Mutating a nanobody against a DUF4783 domain-containing protein

The target is a DUF4783 domain-containing protein from Marinilabiliaceae.

Target sequence: MIFLLTPWWLLSQGVRQAPLPPQVVEAVRKGDVTRLTPYLNDKIELVLPGESGIFSKEQAHFILKNFFADNKVSSFQVLHYGTRQSATFAIGEYKCINEHYRIYFLVKTGKENRPLIHQIRIEKQE

Starting nanobody, numbered sequentially rather than by an antibody scheme: QVQLQESGGGLVQAGGSLRLSCAASGSIRGINFMGWYRQAPGKEREFVAGILSSGRTNYADSVKGRFTISRDNDTVYLQMNSLKPEDTAVYYCAAGYFSSYTDESIIAYWGQGTQVTVSS

Backbone model:
């Protein structure tokens, strides 16, 4: 067993582990699409206000860049982690000065146990 | 964690009424949607009725005018009138953080379900 490549705390049965990489949370918290983009799957579904579809990673980069630019983040935190059969999801609260959003991430483990985001949904909270 | 506990299911004759209840407990702050889905034998689970924290409601076409959803703090109710045999299903309480609740893939919490059986 390669101990340095497998974090033991993820294999623990005592505490539920978050499937969303901490680097994704930090990237969103800073509005940093460049740090977020490596975690996007090559084809990713986006469901945003006014923009929905299946996009390439490169298209998704620019769509998300525009969202972060139009909606400057003041805070971001994860509210809920859940599982689907072969995937995990996370729901977070994305706060701007005058607007609040809920963000959903669907994460699947790809080759070499690399977590990749397959879907992002963003909904304005009224 | 949020826990959902359903009650009120049972056997009723066609034309009759039932009232389902769902009590939410735990970390319920931030929950926007609460509502009901149902699954008949051999069919996919389908949306029945939902209510948002704003008070806005939505209903499946098949139950409009017969079912009424309401919410009192952490408890949601489904008044089911004029029941038909095709309403026979397991009814699941659901709760989530999004207002677009007809897509069940974003529902965060599910109850265990309560059986509703409508006989001819």
């Amino acid at each position: 067993m390669i101990f340095l490549l497998t974090p033991w705390w993820l294999l623990s049965q005592g505490v539920r582990q978050a499937p969303l990489p901490p680097q994704v949370v930090e990237a969103v918290r800073k509005g940093d699409v460049t740090r977020l983009t490596p975690y996007l799957n090559d084809k990713i579904e986006l469901v945003l206000p006014g923009e929905s579809g299946i996009f390439s990673k490169e298209q998704a980069h620019f769509i998300l860049k525009n969202f972060f630019a139009d909606n400057k983040v003041s805070s971001f935190q994860v509210l809920h982690y859940g599982t689907r059969q072969s995937a995990t999801f996370a729901i977070g609260e994305y706060k701007c000065i005058n607007e609040h959003y809920r963000i959903y991430f669907l994460v699947k483990t790809g080759k070499e146990n690399r977590p990749l985001i397959h879907q992002i949904r963003i909904e304005k909270q009224e | 964690q949020v826990q959902l506990q359903e009650s009120g299911g049972g056997l009723v004759q066609a034309g009759g009424s039932l009232r389902l209840s769902c009590a939410a407990s735990g970390s319920i702050r931030g929950i926007n949607f609460m509502g009901w889905y149902r699954q008949a034998p051999g069919k996919e689970r389908e949306f029945v009725a939902g209510i948002l924290s704003s008070g806005r409601t939505n209903y499946a076409d098949s139950v409009k005018g017969r079912f009424t959803i309401s919410r009192d703090n952490d408890t949601v109710y489904l008044q089911m009138n004029s029941l038909k045999p095709e309403d026979t299903a397991v009814y699941y309480c659901a709760a989530g953080y999004f207002s677009s609740y007809t897509d069940e893939s974003i529902i965060a919490y599910w109850g265990q379900g309560t059986q509703v059986t409508v006989s001819s």

All structures and effects on binding here are a model's predictions, presumably reasonable but not measured.

In CDR3, binder D103 forms a salt bridge with target R121. Would D103M help or hurt the interaction? It is predicted to hurt. Methionine finds no lasting contact, the binder shifts, and its Y97 and F98 leave target I91. Losing the charge pair probably contributes.

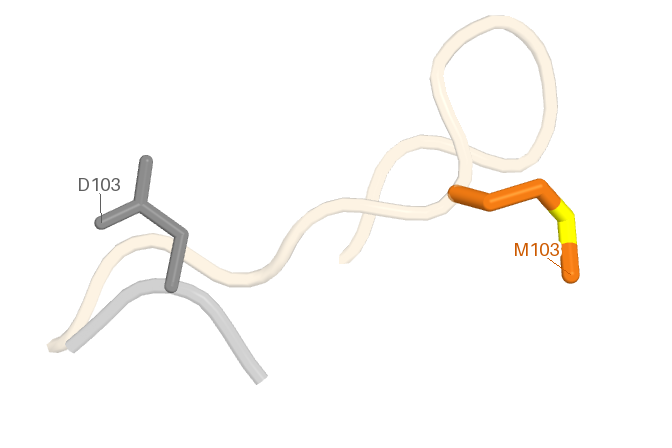
D103M with the old binder overlaid on the new pose and no target residue near enough to draw; in close-ups, old side chains are gray, new ones orange and target residues blue. Each close-up shows one of several predicted models, with close polar atoms joined by dashes; some don't hold up in repeat predictions, and the text doesn't count them.

Binder R29, in CDR1, has no stable contact, while the backbone of S105, in CDR3, hydrogen-bonds to target R84. Would R29Y with S105D make the binder better? Probably not; it looks far worse. No reliable pose emerges, so contacts cannot explain the result or single out either mutation.

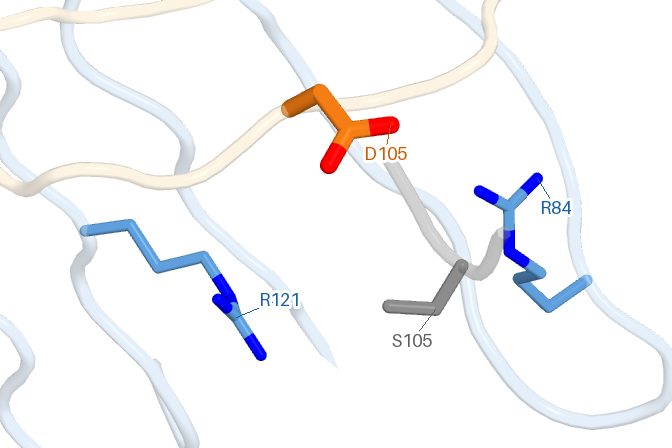
S105D overlaid on the earlier pose, with target R84 and R121.

Next to S105, binder I106 packs against target Y104 and R121. Can I order S105D with I106T without worrying about losing binding? No, predicted binding drops. D105 keeps the backbone bond, but T106 only grazes target R84 and R121. The smaller, more polar threonine may give up useful packing, though it is not tested alone.

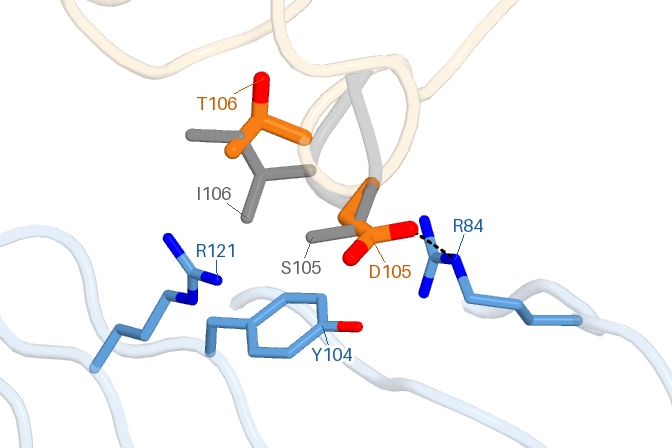
S105D and I106T with target R84, Y104 and R121.

Would you expect S105P with I106L, replacing the same contacts to target R84, Y104 and R121, to loosen the hold? Yes, the modelled hold loosens. In a different pose, P105 hardly reaches target R84, and L106 lies against target R84, A87 and F89. Proline restricts the backbone and leucine branches differently, so either could disturb the loop.

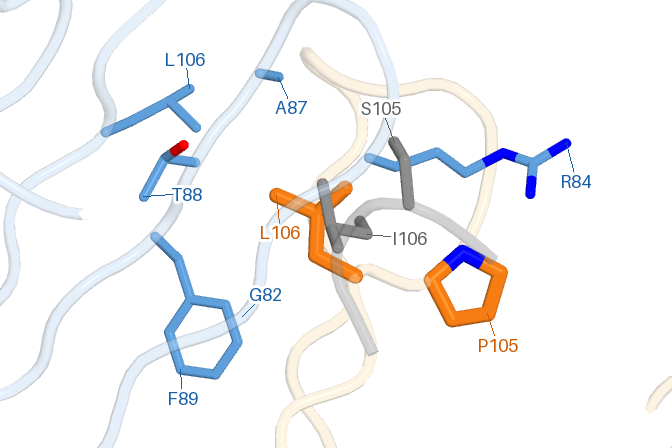
S105P and I106L, with the old binder overlaid on the new pose, near target R84, A87 and F89.

Binder A108 rests on target H80, and R29 still lacks a partner. Could you advise me whether R29Y with A108V weakens or strengthens the grip? It is predicted to strengthen it. Y29 packs against target L79 and E93 and hydrogen-bonds to E93, while V108 stays on H80. Tyrosine's ring and hydroxyl seem suited to this mixed nonpolar and acidic patch, but valine may contribute too. This candidate becomes the parent sequence.

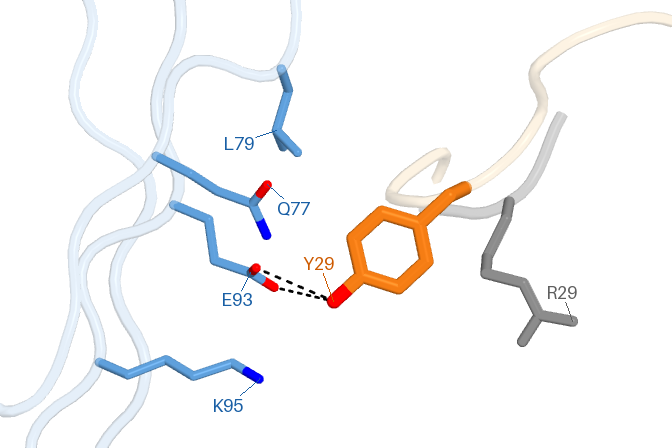
R29Y with target Q77, L79, E93 and K95.

Binder S99, in CDR3, hydrogen-bonds to target E123 through its backbone and side chain. Would S99T help or hurt? It hurts badly in the prediction. The binder shifts, and T99 trades those bonds for packing on target V47 and a hydrogen bond to R121. The added methyl may fit poorly in this parent's arrangement.

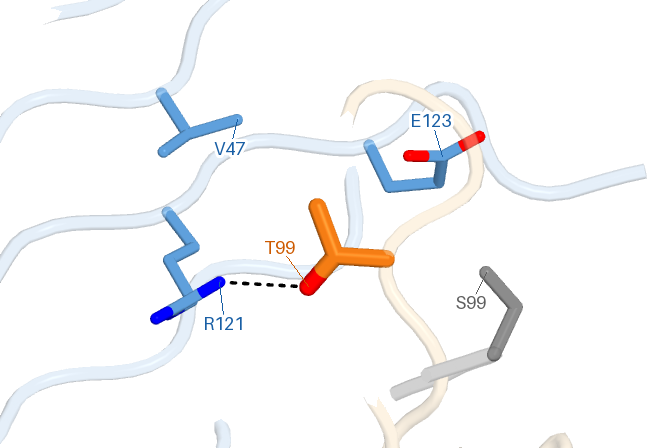
S99T, with the old binder overlaid on the new pose, near target V47, R121 and E123.

Binder Y97, in CDR3, packs against target L79, H80 and I91 and makes a backbone hydrogen bond to R102, while I106 touches target Y104. Would Y97H with I106D make the binder better? Probably not; it looks much worse, with no dependable pose. Both mutations make packing residues more polar, which plausibly weakens the interface's hydrophobic center.

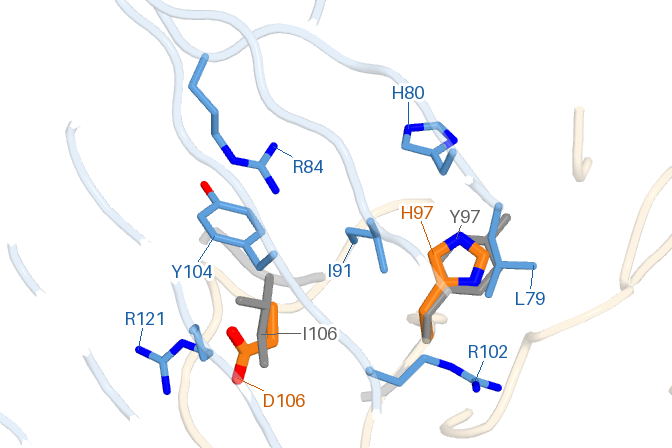
Y97H and I106D overlaid on the earlier pose, with target L79, H80, I91, R102 and Y104.

Binder N58, in CDR2, makes no lasting contact, and S100, in CDR3, hydrogen-bonds to target E123. Can I safely order N58I with S100T? No, binding likely drops. I58 also lacks a partner, and T100 keeps the bonds and adds packing on E123. However, the pose shifts and binder Y97 leaves target L79 and H80, which may outweigh that gain.

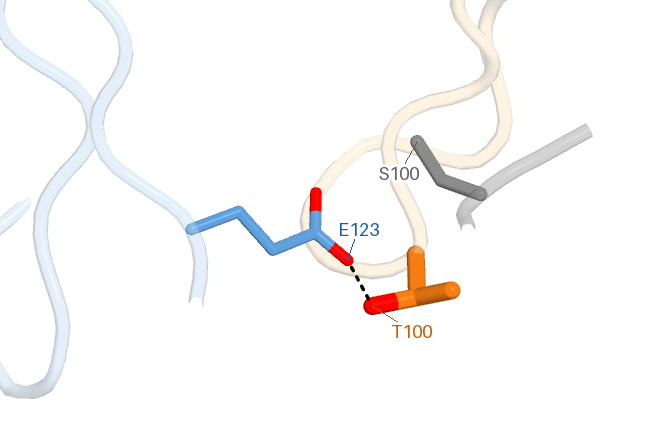
S100T with target E123.

Would you expect N58I with S105D, changing that contact-free asparagine and the serine whose backbone binds target R84, to loosen the hold? No, the computed hold tightens. D105 keeps the backbone bond and adds a salt bridge to R84, while I58 still has no steady contact. The pose shifts, bringing binder I31 onto target H80. The charge pair is the likeliest reason, although context evidently matters, since earlier candidates carrying S105D fared worse. Both mutations join the parent sequence.

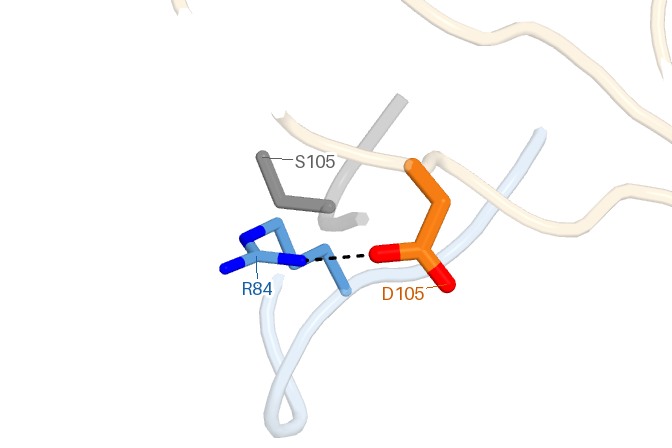
S105D with target R84.

Binder Y29 engages target L79 and E93, and Y101, in CDR3, packs against target P49 and E123. Would Y29I with Y101S weaken or strengthen the grip? It is expected to weaken it greatly. I29 merely brushes target H80, although S101 hydrogen-bonds to E123. The new bonds apparently cannot make up for removing both aromatic rings.

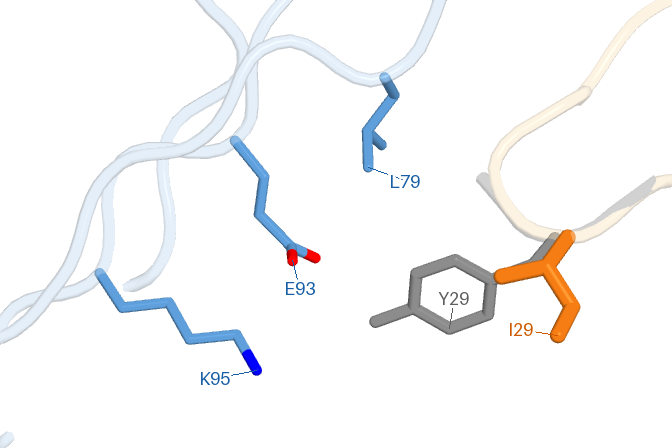
Y29I with target L79, E93 and K95.

Binder I31, in CDR1, sits on target H80, and I106 now nestles among target G82, T83, F89 and Y104. Would I31Q with I106H help or hurt? The model says it hurts severely. Q31 has no stable contact, H106 lies against target Y104 and R121, and binder Y29 loses its contacts with L79 and E93 as the pose shifts. These sites may both prefer nonpolar side chains.

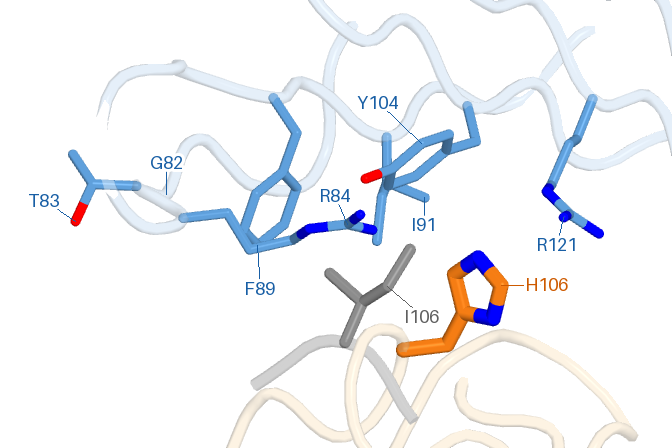
I106H with target G82, T83, F89, Y104 and R121.

Binder E104, in CDR3, forms salt bridges with target R84 and R121. Would E104F make the binder better? Probably not; it looks far worse, and the model cannot place the binder reliably. A bulky, neutral ring is presumably a poor substitute for an acid between two arginines.

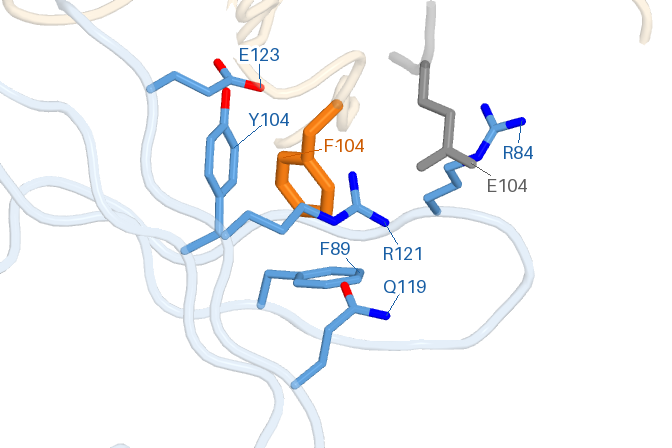
E104F overlaid on the earlier pose, with target R84, F89, Y104 and R121.

Can I order I106L alone, replacing the isoleucine against target G82, T83, F89 and Y104, without risking binding? No, predicted binding falls sharply. Leucine retains F89 and Y104 but loses G82 and T83, and the pose shifts. Since the two side chains are isomers, shape seems to matter here as well as hydrophobicity.

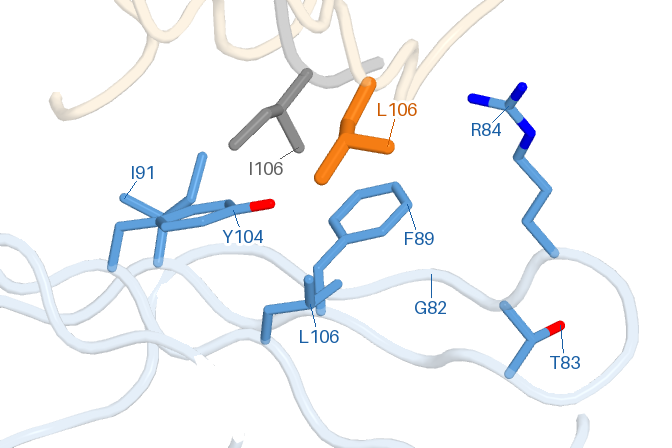
I106L with target G82, T83, F89 and Y104.

Binder D105 holds target R84 by a backbone hydrogen bond and a salt bridge. Would you expect D105N to loosen the hold? Yes, considerably, according to the model. Asparagine keeps no steady contact, the binder shifts, and its E104 stops packing on R84. With size nearly unchanged, this points to the negative charge as important in this parent.

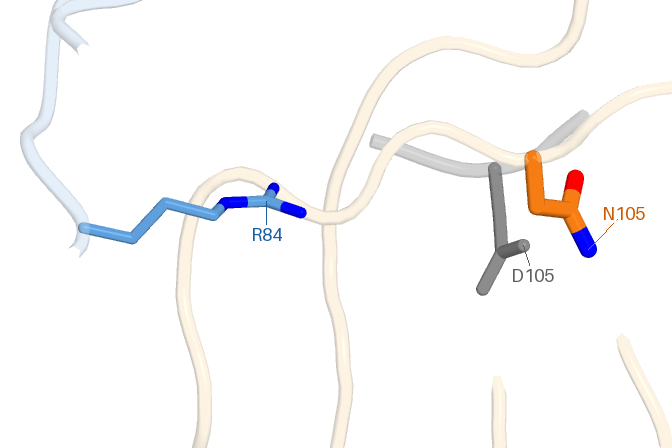
D105N with target R84.

Binder Y101 lies on target P49 and E123, and I106 occupies the patch around target F89. Would Y101N with I106W weaken or strengthen the grip? The predicted grip is much weaker. The binder adopts another pose, with N101 lacking a partner and W106 against target F89, L106 and Q119. Tryptophan may be too large for the original site, though losing the tyrosine could also matter.

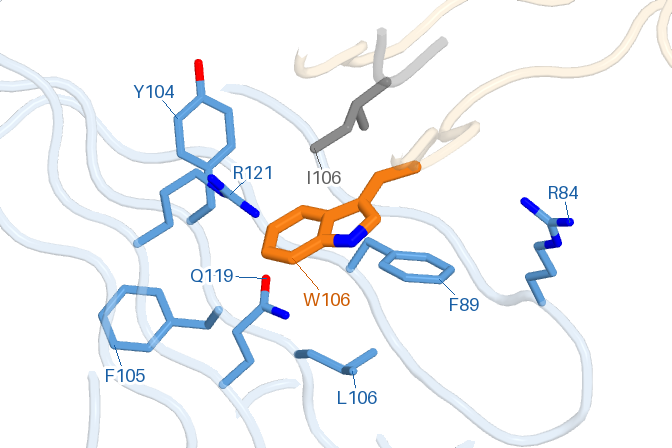
I106W with target F89, Y104, L106 and Q119.

Binder Y109, in CDR3, packs against target H80. Would Y109N help or hurt when paired with I106W at the patch around target F89? The pair is predicted to hurt greatly, and no trustworthy pose remains. Crowding at one site and lost aromatic packing at the other are both possible causes.

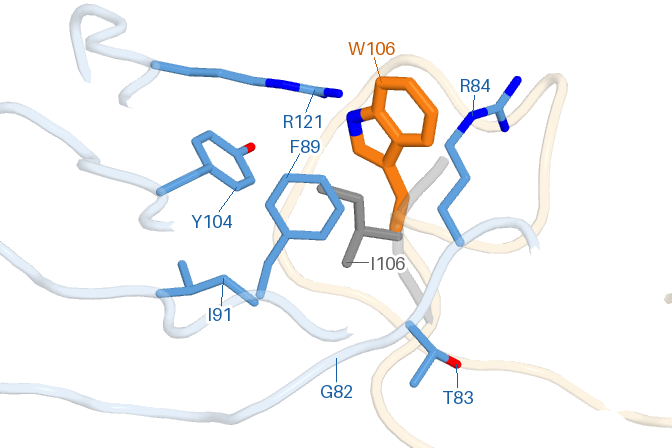
I106W overlaid on the earlier pose, with target G82, T83, F89 and Y104.

In CDR3, binder T102 only skims target V47 and R121, while I107 makes a backbone-to-backbone hydrogen bond with target T83. Would T102E with I107S make the binder better? Probably not; it looks much worse, with no convincing pose. Serine could make the same bond, so the old contacts do not explain this. Isoleucine may help keep the backbone extended, or glutamate may fit badly.

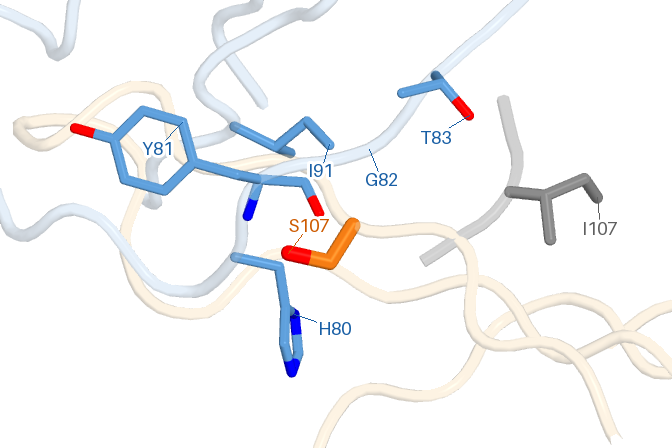
I107S overlaid on the earlier pose, with target H80, Y81, G82 and T83.

In the current parent sequence, binder S99 hydrogen-bonds to target E123. Can I order S99T here without worrying about losing binding? Yes, binding is predicted to improve. T99 packs against target Y104 and R121, and binder S100 takes over the bonds to E123, although E104 loses its salt bridge to R84. The mutation that hurt earlier now helps, perhaps because the pose that came with N58I and S105D gives its methyl a surface to rest on. It is carried forward.

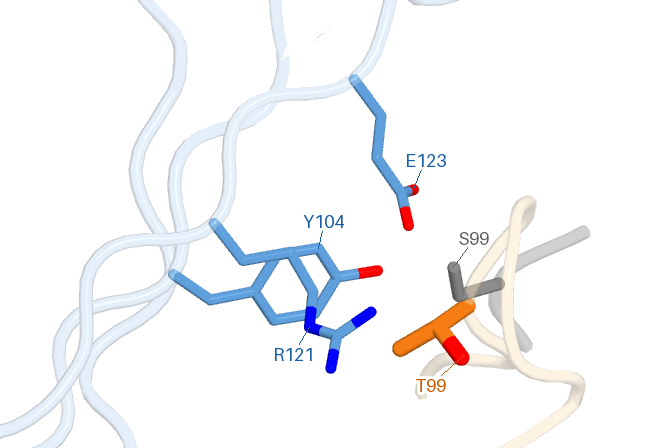
S99T with target Y104, R121 and E123.

This last candidate is the best overall. It carries R29Y, N58I, S99T, S105D and A108V, has a confidently modelled interface, and is predicted to be far better than the starting nanobody.

Final sequence: QVQLQESGGGLVQAGGSLRLSCAASGSIYGINFMGWYRQAPGKEREFVAGILSSGRTIYADSVKGRFTISRDNDTVYLQMNSLKPEDTAVYYCAAGYFTSYTDEDIIVYWGQGTQVTVSS

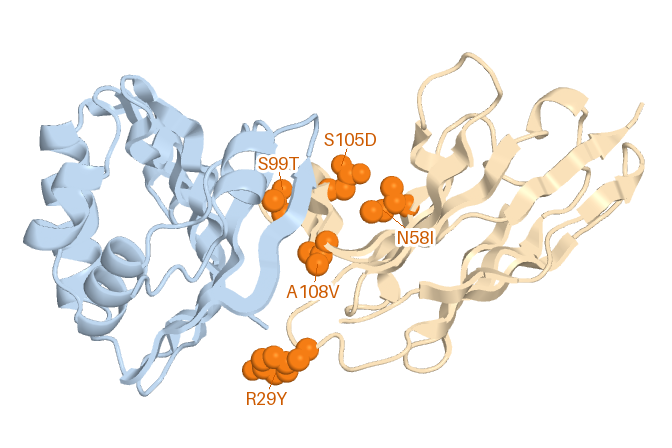
The final complex, with the target pale blue, the binder pale orange and side chains that differ from the start as orange spheres.

The predictions favor a binder that covers the target's strands with well-fitted nonpolar side chains, mostly from CDR3. Binder Y97 spans target H80, I91, R102 and Y104, while I31, V108 and Y109 also gather on H80. Binder I106 fits against target G82, T83, R84, F89 and Y104, next to the backbone bond from I107 to T83. In CDR1, Y29 supplies a ring for target L79 and a hydroxyl for E93.

Around this packing, the predictions favor acids facing the target's arginines, with binder E104 paired to R121 and D105 to R84. Small hydroxyl side chains complete the interface: binder S100 bonds to target E123, T102 bonds to R121, and T99 packs on Y104 and R121.

They argue against neutralizing the CDR3 acids, shrinking the tyrosines or replacing I106, where every candidate with a substitution fared worse, even with leucine. Many of these mutations came in pairs, so their individual roles remain uncertain, and the value of T99 and D105 appears to depend on the rest of the sequence.